# Mutating a minibinder against a Staphylococcus hyicus sensor histidine kinase

The surface this binder covers is one face of a helix and the neighboring strand in a sensor histidine kinase from Staphylococcus hyicus. It mixes oily and aromatic side chains with polar ones. The binder has 63 residues and meets it mainly through its third helix and two loops.

Target sequence: MNALDYELELESYVINDFVQEQFMSYFNQFHEKGMVVTFHMPTSYRAFIHHESMIRVLDNVTQNSLRYGNNIVNVSIQELQDDLIVCIQNDTMLDLRTEQLSHLFERSYTLDESRTQQQTGVGLYIVKTLMLRQQGDASIQFNQPMFEMRLTLKRDTACVT

Starting binder: RRKSRGKLDLDRAVESMREKPGAAELSDEAFDAEARSRGLYDGYDLTEAESKALVSYLKSKLQ

Modelled complex:
């Protein structure tokens, strides 16, 4: 198999609805943990995504927020020229150093600061891989206590509704 | 298992609010009041922020 056999076919979706649906599907789990998800997406945007891959990306990001978040999750979308950045920000008790941030997308990296109650399987490697395959990117910003996942997507400006 | 009403049934909440004519055009406050009058949040101790997120979500499903 080669990269061309796995090239993802992108289609245009209203990304606002897509993201909101994914996080709200976890509403009860956030509620039980005492966390609140807030959406700051007043403008509707369309993005080119691979539907199944983006579901997996958002599922991993949502589970990460649920596992490591403390009180809040803020979901927003920013424009940057022909790109959209989906921003998922949560507070966390984790104390992440700059060195650790550069490794969070690596396949074999383990975030061992939480290992006393660690559940395996929440990996950001898949997020990075699938975002790159959608001609986008994933990056992390951390300004304690706020952890922010930034998902870059190609904006569809052809038909805004 | 914790003694709560289980999970908030968001699919039922969407179906119930679809039965209200013009629900999507209500103010957020009126929408919230209607959802509560229908018992959709009974048994849940929701914060104001949670109620706002639910109103936004439910309205989006009606559009």

All structures and outcomes here are computed predictions, not measurements.

At the start, the binder's third helix lies against the target's Gln20, Glu21, Met24, Phe27, His31 and Val36, while its loops reach the target's Phe27, Asn28 and His31. Each trial mutates the best binder so far, called the reference, and is compared with it.

1. Is the Ala53→Thr variant predicted to be a stronger binder than the reference, or a weaker one? A much stronger one. In the third helix, Ala53 only grazes the target's Met24 and Val37. Threonine packs against the target's Met24 and Phe39 and hydrogen-bonds to its Val37 backbone. A methyl group and a hydroxyl seem well suited to this oily spot beside a strand, although the binder's Leu54 loses touch with Met24. The variant becomes the reference.

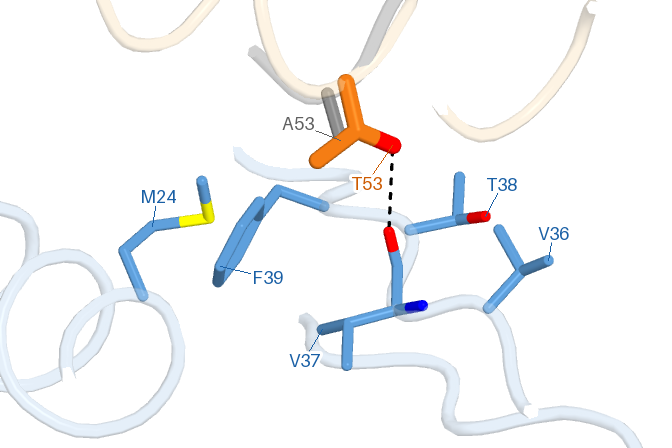
Ala53→Thr near Met24, Val37 and Phe39, with the old side chain in gray, the new one in orange and target residues in blue. The close-ups each come from a single predicted structure, whose polar contacts are dashed; only those that persist from model to model count as bonds in the text.

2. Does Leu8→Ile reduce the binder's predicted hold on the target? Yes, greatly. The loop residue Leu8 packs on the target's Phe27 and makes a backbone hydrogen bond to its Asn28. Isoleucine instead bonds to the target's Ser25 backbone and rests on Ser25 and Asn28. The whole binder shifts, losing its packing on the target's Val36 and the bond from Thr53 to the strand, which probably explains the drop. The reference stays.

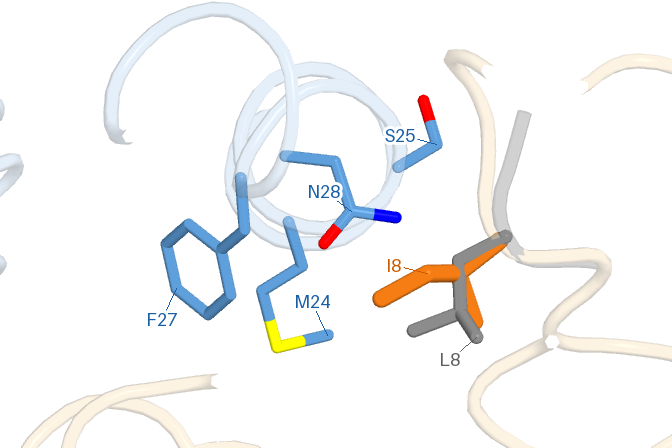
Leu8→Ile near the target's Ser25, Phe27 and Asn28, with the old binder laid onto the new pose.

3. Does Glu50→Arg hurt or help predicted binding? It hurts badly. Glu50, in the third helix, hydrogen-bonds to the target's His31 and packs against Phe27, His31 and Val36. With arginine, the binder has no reliable placement, so there are no new contacts to read. Replacing a hydrogen-bond acceptor with a longer, positive side chain plausibly spoils the pairing with histidine. Glu50 is kept.

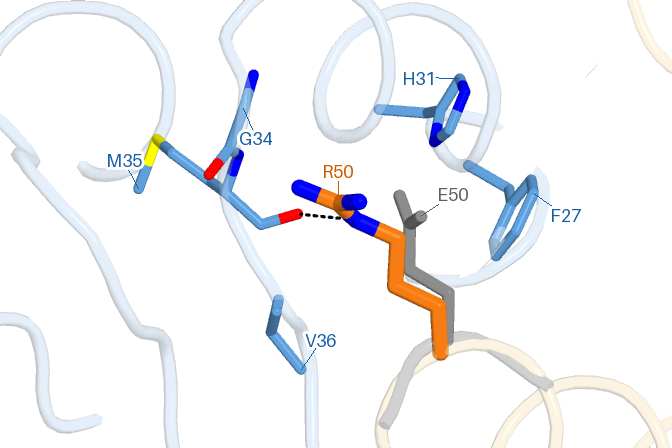
Glu50→Arg beside the target's Phe27, His31 and Val36.

4. Is predicted binding diminished in the Leu8→Ile + Leu40→His + Asp45→Asn variant? Yes, it is diminished. This time Ile8 keeps leucine's contacts with the target's Phe27 and Asn28. Binder loop position 40 has no lasting contact before or after, and position 45 only brushes the target's His31 either way. The contacts do not explain the decline, and the reference is unchanged.

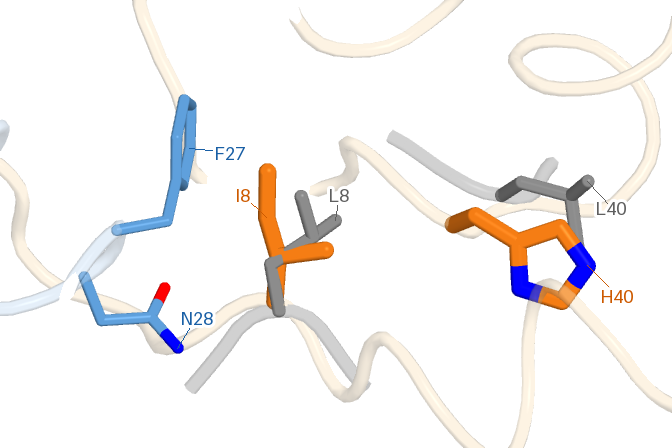
Leu8→Ile and Leu40→His, shown with the target's Phe27 and Asn28.

5. Is Asp45→Asn alone expected to make a stronger binder or a weaker one? Neither; the two are about equivalent. Both side chains sit in a loop and scarcely reach the target's His31, so removing the negative charge appears to matter little. This suggests that the previous decline involved the other two mutations. The reference keeps Asp45.

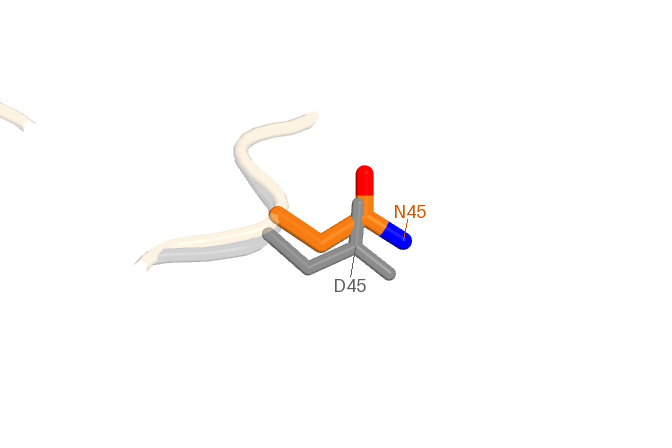
Asp45→Asn, with no target residue near enough to be drawn.

6. Does Leu8→Ile + Lys20→Tyr + Tyr44→Met loosen the modelled hold? No, it becomes firmer. Ile8 preserves the contacts with the target's Phe27 and Asn28, while binder position 20 remains off the interface. Tyr44 packed only on the target's His31, but Met44 reaches Phe27 too, and the binder's Leu46 gains contact with His31. Flexible methionine may fit these two rings better, though the trial cannot single it out. All three mutations enter the reference.

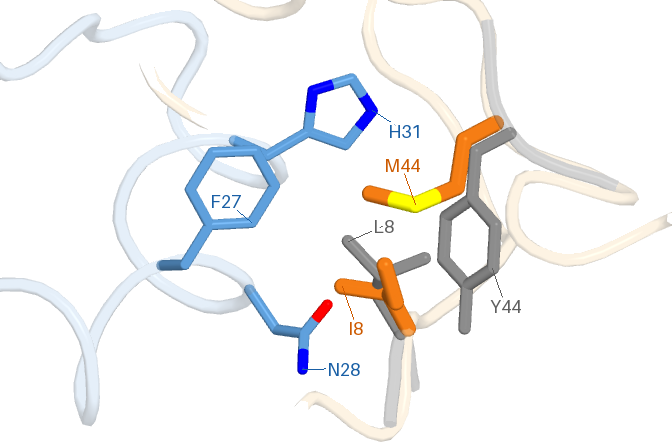
Tyr44→Met and Leu8→Ile around the target's Phe27, Asn28 and His31.

7. Does Leu54→Met + Tyr57→Val help or hurt in the prediction? It hurts. In the third helix, Met54 keeps leucine's packing on the target's Phe27 and adds Met24. Val57 retains the target's Gln20 and Met24 and gains Phe39, but gives up tyrosine's packing and hydrogen bond with Glu21. The binder's Thr53 also leaves Met24, and its Leu46 leaves His31. The added oily contacts, including on balance those of Met54, apparently cannot cover these losses. Neither mutation is kept.

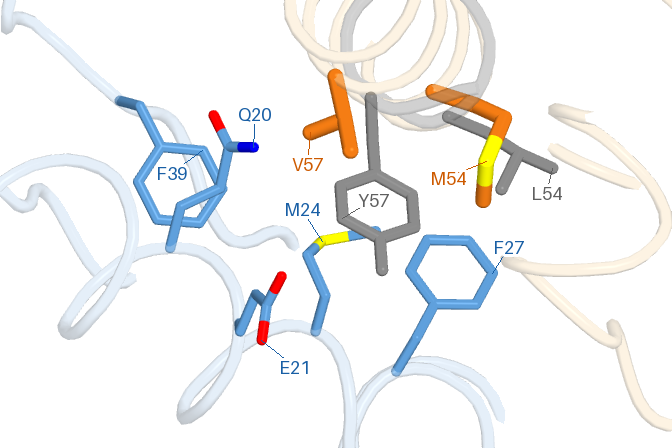
Tyr57→Val and Leu54→Met against the target's Gln20, Glu21, Met24, Phe27 and Phe39.

8. Does the Leu46→Lys variant show diminished binding in the model? No, it is about the same. Leu46 packs from its loop onto the target's Phe27 and His31, whereas lysine hardly meets His31. Meanwhile the binder's Arg5 settles against His31 and forms backbone hydrogen bonds with the target's His31 and Glu32, perhaps offsetting the lost packing. The reference retains Leu46.

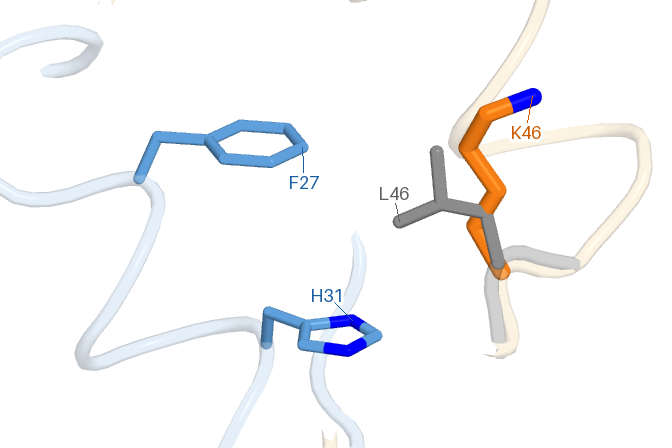
Leu46→Lys next to the target's Phe27 and His31.

9. Is Arg1→Leu + Lys7→Pro + Lys61→Glu predicted to bind more strongly or more weakly? Far more weakly. Binder position 1 stays clear of the target. Pro7 loses most of lysine's contact with the target's Asn28, and the binder's Leu46 comes off His31. In the third helix, Lys61's salt bridge with the target's Glu21 gives way to two negative charges close together. Repulsion is a likely contributor, though it is not tested alone. The reference stands.

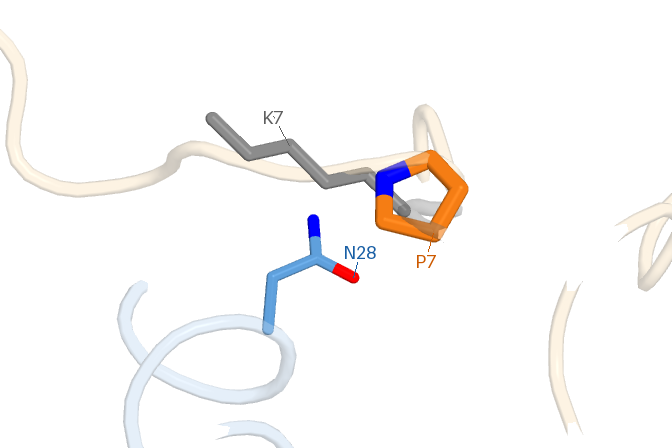
Lys7→Pro beside the target's Asn28.

10. Does Lys7→Asn weaken the computed hold? No, it is essentially unaffected. Asparagine rests against the target's Asn28 as lysine does, so this loop contact seems to need neither a long side chain nor a positive charge. With no clear gain, Lys7 stays.

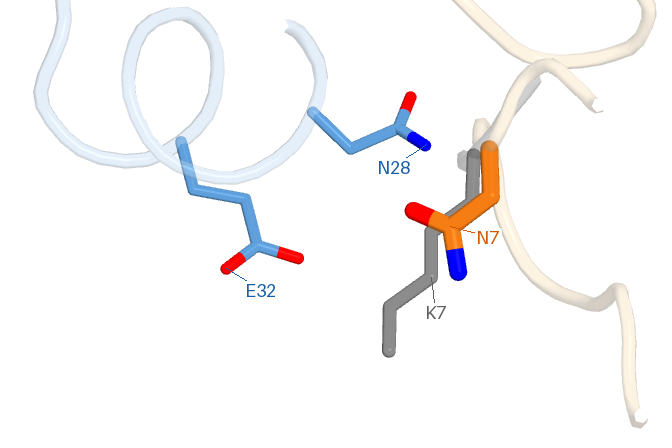
Lys7→Asn near the target's Asn28 and Glu32.

11. Is Met44→Tyr + Glu50→Gln + Ser51→Val expected to hurt or help binding? It hurts a great deal. Restoring Tyr44 keeps contact with the target's His31 but drops Phe27. Gln50 still packs on His31 and Val36, yet its hydrogen bond goes to the target's Met35 backbone instead of His31. Binder position 51 makes no regular contact in either form. Weaker engagement of the two rings may be the cause, with the blame impossible to divide. The variant is set aside.

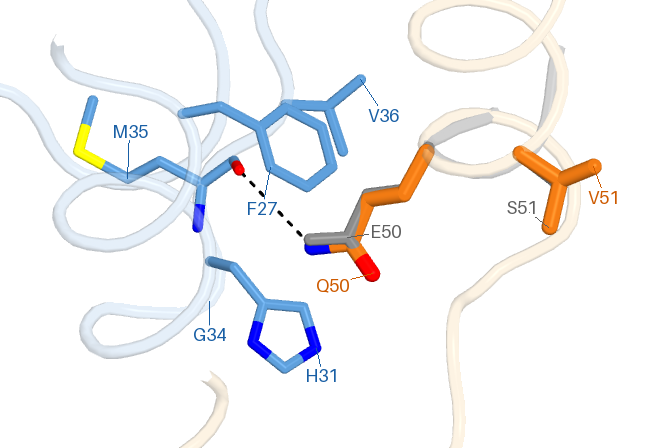
Glu50→Gln and Ser51→Val, shown with the target's His31, Met35 and Val36.

12. Is modelled binding diminished by Arg12→Lys + Asp45→Asn? No, it is enhanced. Position 12, in the binder's first helix, stays off the target, and Asn45 only skims the target's His31, as aspartate did. The new contact is next door: a backbone hydrogen bond between the binder's Met44 and His31. The loop may sit more favorably, but Asp45→Asn alone was neutral in an earlier reference, so neither mutation can claim the gain. Both are carried forward.

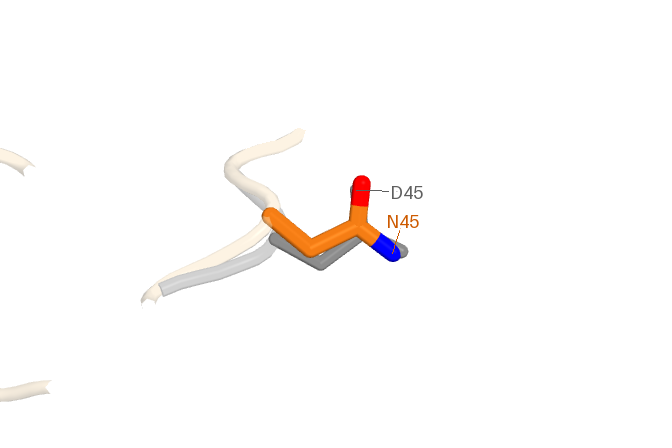
Asp45→Asn, with no target residue within drawing distance.

13. Does Leu54→Ile + Tyr57→Gln give a stronger predicted binder or a weaker one? A much weaker one. In the reference, Leu54 packs on the target's Phe27, while Tyr57 covers Gln20, Glu21 and Met24 and hydrogen-bonds to Glu21. The variant has no dependable pose. Glutamine lacks tyrosine's broad ring, and isoleucine branches close to the helix backbone, so either could disturb the fit. The reference is retained.

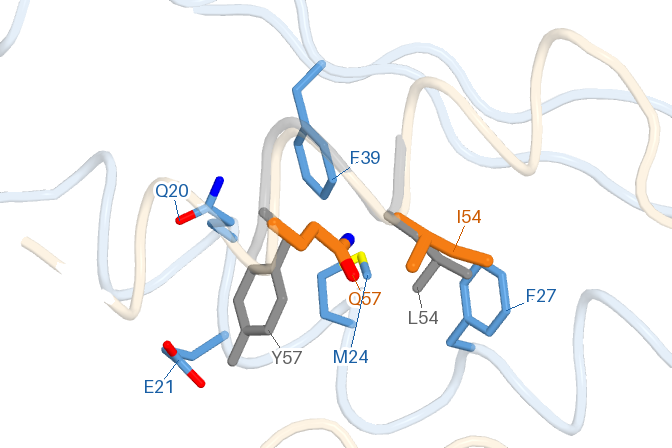
Tyr57→Gln and Leu54→Ile near the target's Gln20, Glu21, Met24 and Phe27, with the variant laid onto the earlier design's pose.

14. Does Asn45→Lys + Thr53→Ile + Lys61→Arg reduce the expected hold? Yes, sharply. The variant cannot be placed with any certainty, so only the old contacts offer clues. Asn45 is marginal to the interface, and arginine keeps the charge that pairs Lys61 with the target's Glu21. Isoleucine, however, is bulkier than Thr53 and lacks the hydroxyl to bond with the target's Val37 backbone. That makes it the leading suspect, without proving it responsible. None of the three is adopted.

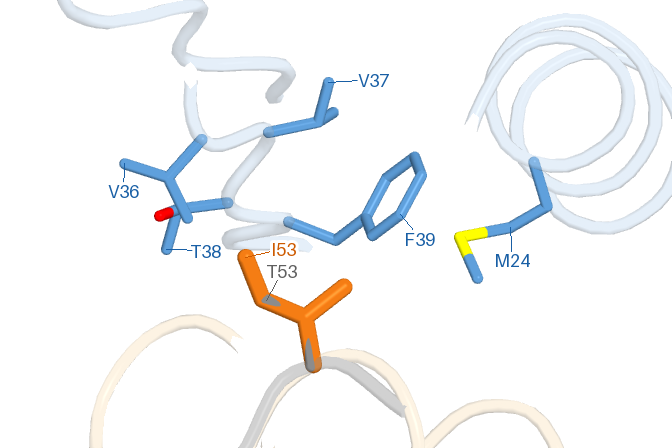
Thr53→Ile near the target's Met24, Val37 and Phe39, with the variant laid onto the earlier design's pose.

15. Does Lys7→Phe + Leu10→Met + Leu54→Trp hurt or help computed binding? It hurts considerably. Phe7 still meets the target's Asn28, and Trp54 still meets its Phe27. In the first helix, Met10 keeps leucine's contact with the target's Met24 and adds Phe27. The backbone bond between the binder's Met44 and the target's His31 disappears. Extra bulk may crowd the interface, but the contacts explain little of so large a drop. The reference holds.

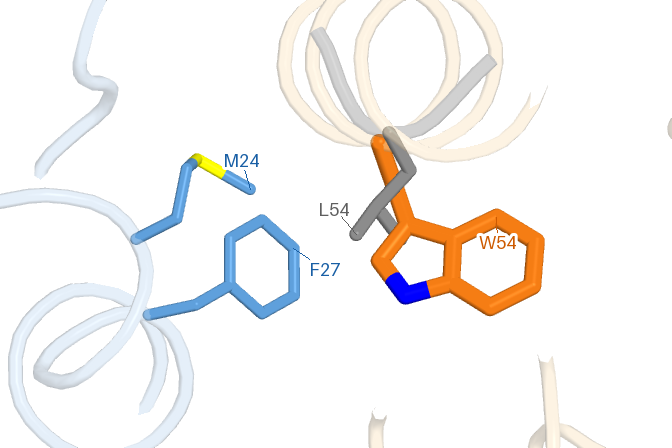
Leu54→Trp beside the target's Met24 and Phe27.

16. Is binding predicted to diminish with Glu50→Tyr + Tyr57→Phe? Yes, severely. No trustworthy pose emerges. Tyr50 puts a large ring where glutamate bonded to the target's His31, and Phe57 lacks the hydroxyl for bonding to the target's Glu21. Disrupting polar anchors at both ends of this stretch of helix is a plausible explanation. Both mutations are dropped.

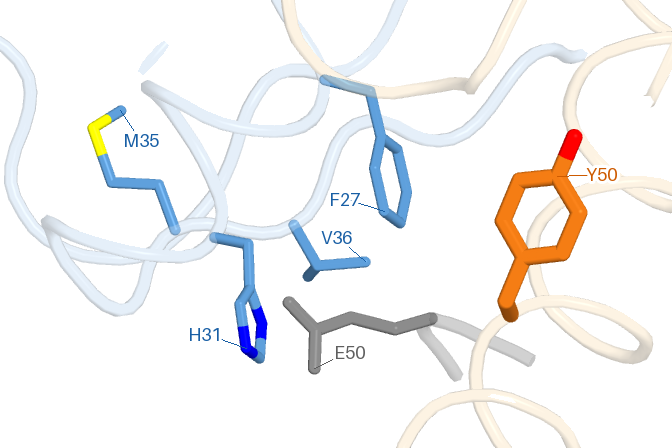
Glu50→Tyr near the target's Phe27, His31 and Val36, with the variant laid onto the earlier design's pose.

17. Is Lys7→Tyr + Leu46→Val + Glu50→Leu modelled as a stronger binder or a weaker one? A far weaker one. Tyr7 maintains contact with the target's Asn28, but the shorter Val46 leaves Phe27 and His31. Leu50 packs on Phe27 in place of glutamate's contacts with His31 and Val36, and the binder's Met44 loses its backbone bond to His31. New bonds from the binder's Ser4 to the target's Glu32 and from its Arg5 to His31 seemingly cannot compensate. The reference remains.

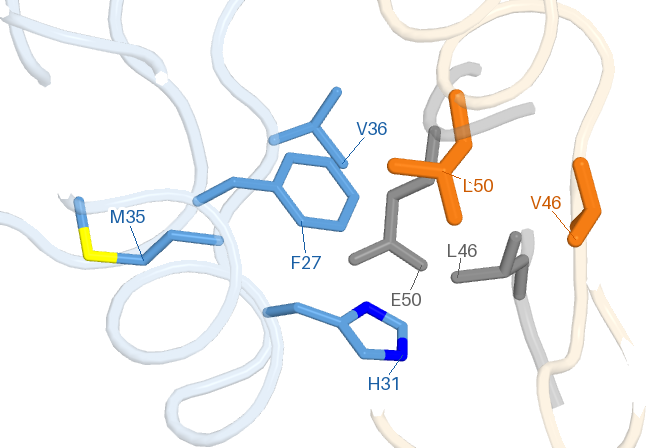
Glu50→Leu and Leu46→Val around the target's Phe27, His31 and Val36.

18. Does Ile8→Ser + Leu54→Ile loosen the predicted hold? Yes, by a lot. Ile54 preserves packing on the target's Phe27, but small, polar Ser8 loses both Phe27 and the backbone bond to Asn28. The binder's Lys7 moves from Asn28 to the target's Ser25 and a salt bridge with Glu21, while its Met44 and Leu46 stop packing on His31. An oily residue at position 8 may help seat the loops, though Ile54 could share the blame. Neither change is retained.

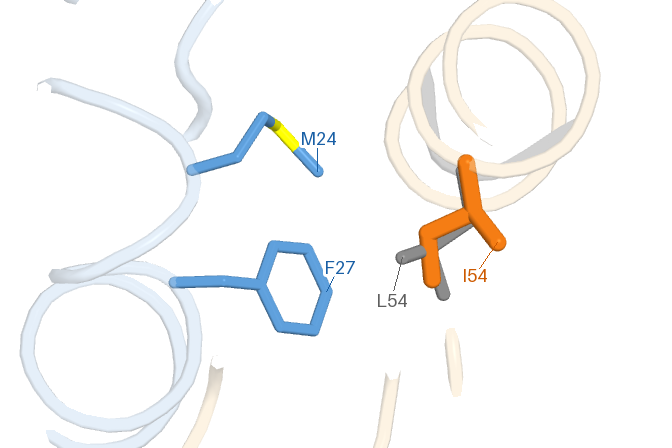
Leu54→Ile next to the target's Met24 and Phe27.

19. Does Asn45→Val + Glu50→Leu help or hurt modelled binding? It hurts heavily. Val45, like asparagine, only grazes the target's His31. Leu50 again trades glutamate's His31 and Val36 contacts for packing on Phe27. The binder's Leu46 leaves both rings and its Met44 loses the backbone bond to His31, although its Arg5 gains contacts with the target's His31 and Gly34. This again suggests that oily packing cannot replace glutamate's hydrogen bond. The reference is unchanged.

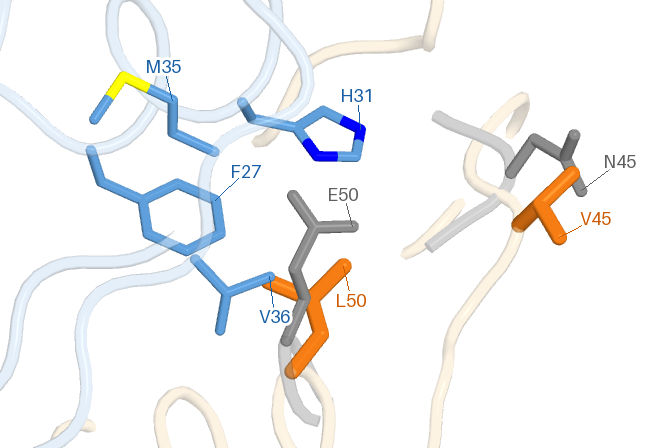
Glu50→Leu and Asn45→Val, shown with the target's Phe27, His31 and Val36.

The best design is the reference from trial 12, which carries Leu8→Ile + Arg12→Lys + Lys20→Tyr + Tyr44→Met + Asp45→Asn + Ala53→Thr. It has a confidently modelled interface and is predicted to bind far better than the start.

Final binder: RRKSRGKIDLDKAVESMREYPGAAELSDEAFDAEARSRGLYDGMNLTEAESKTLVSYLKSKLQ

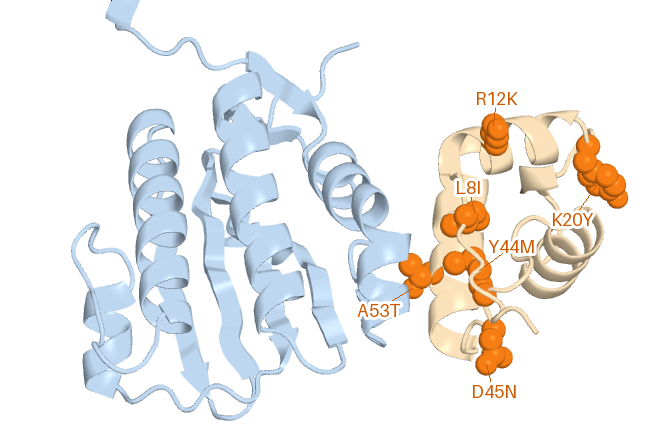
The final complex, with the target in pale blue, the binder in pale orange and side chains that differ from the start as orange spheres.

Against this target, the predictions favor oily packing around its Met24 and Phe27, bordered by well-placed polar partners. On the binder's third helix, that means threonine at 53 to reach the target's Val37 backbone and Phe39, and glutamate at 50 to bond with its His31. These two have the support of single mutations. Combined mutations also point to leucine at 54 against the target's Phe27, with tyrosine at 57 and lysine at 61 facing its Glu21.

In the binder's loops, the predictions favor methionine at 44 across the target's Phe27 and His31, and an oily residue at 8, where isoleucine's value depends on the accompanying mutations. Position 7 tolerates asparagine, 45 takes aspartate or asparagine, and 46 tolerates lysine in place of leucine.

The predictions argue against replacing the binder's Glu50 or Tyr57, removing the hydroxyl at 53, shrinking position 8 to serine, or putting a negative charge opposite the target's Glu21. In these models, extra packing does not make up for losing the polar anchors.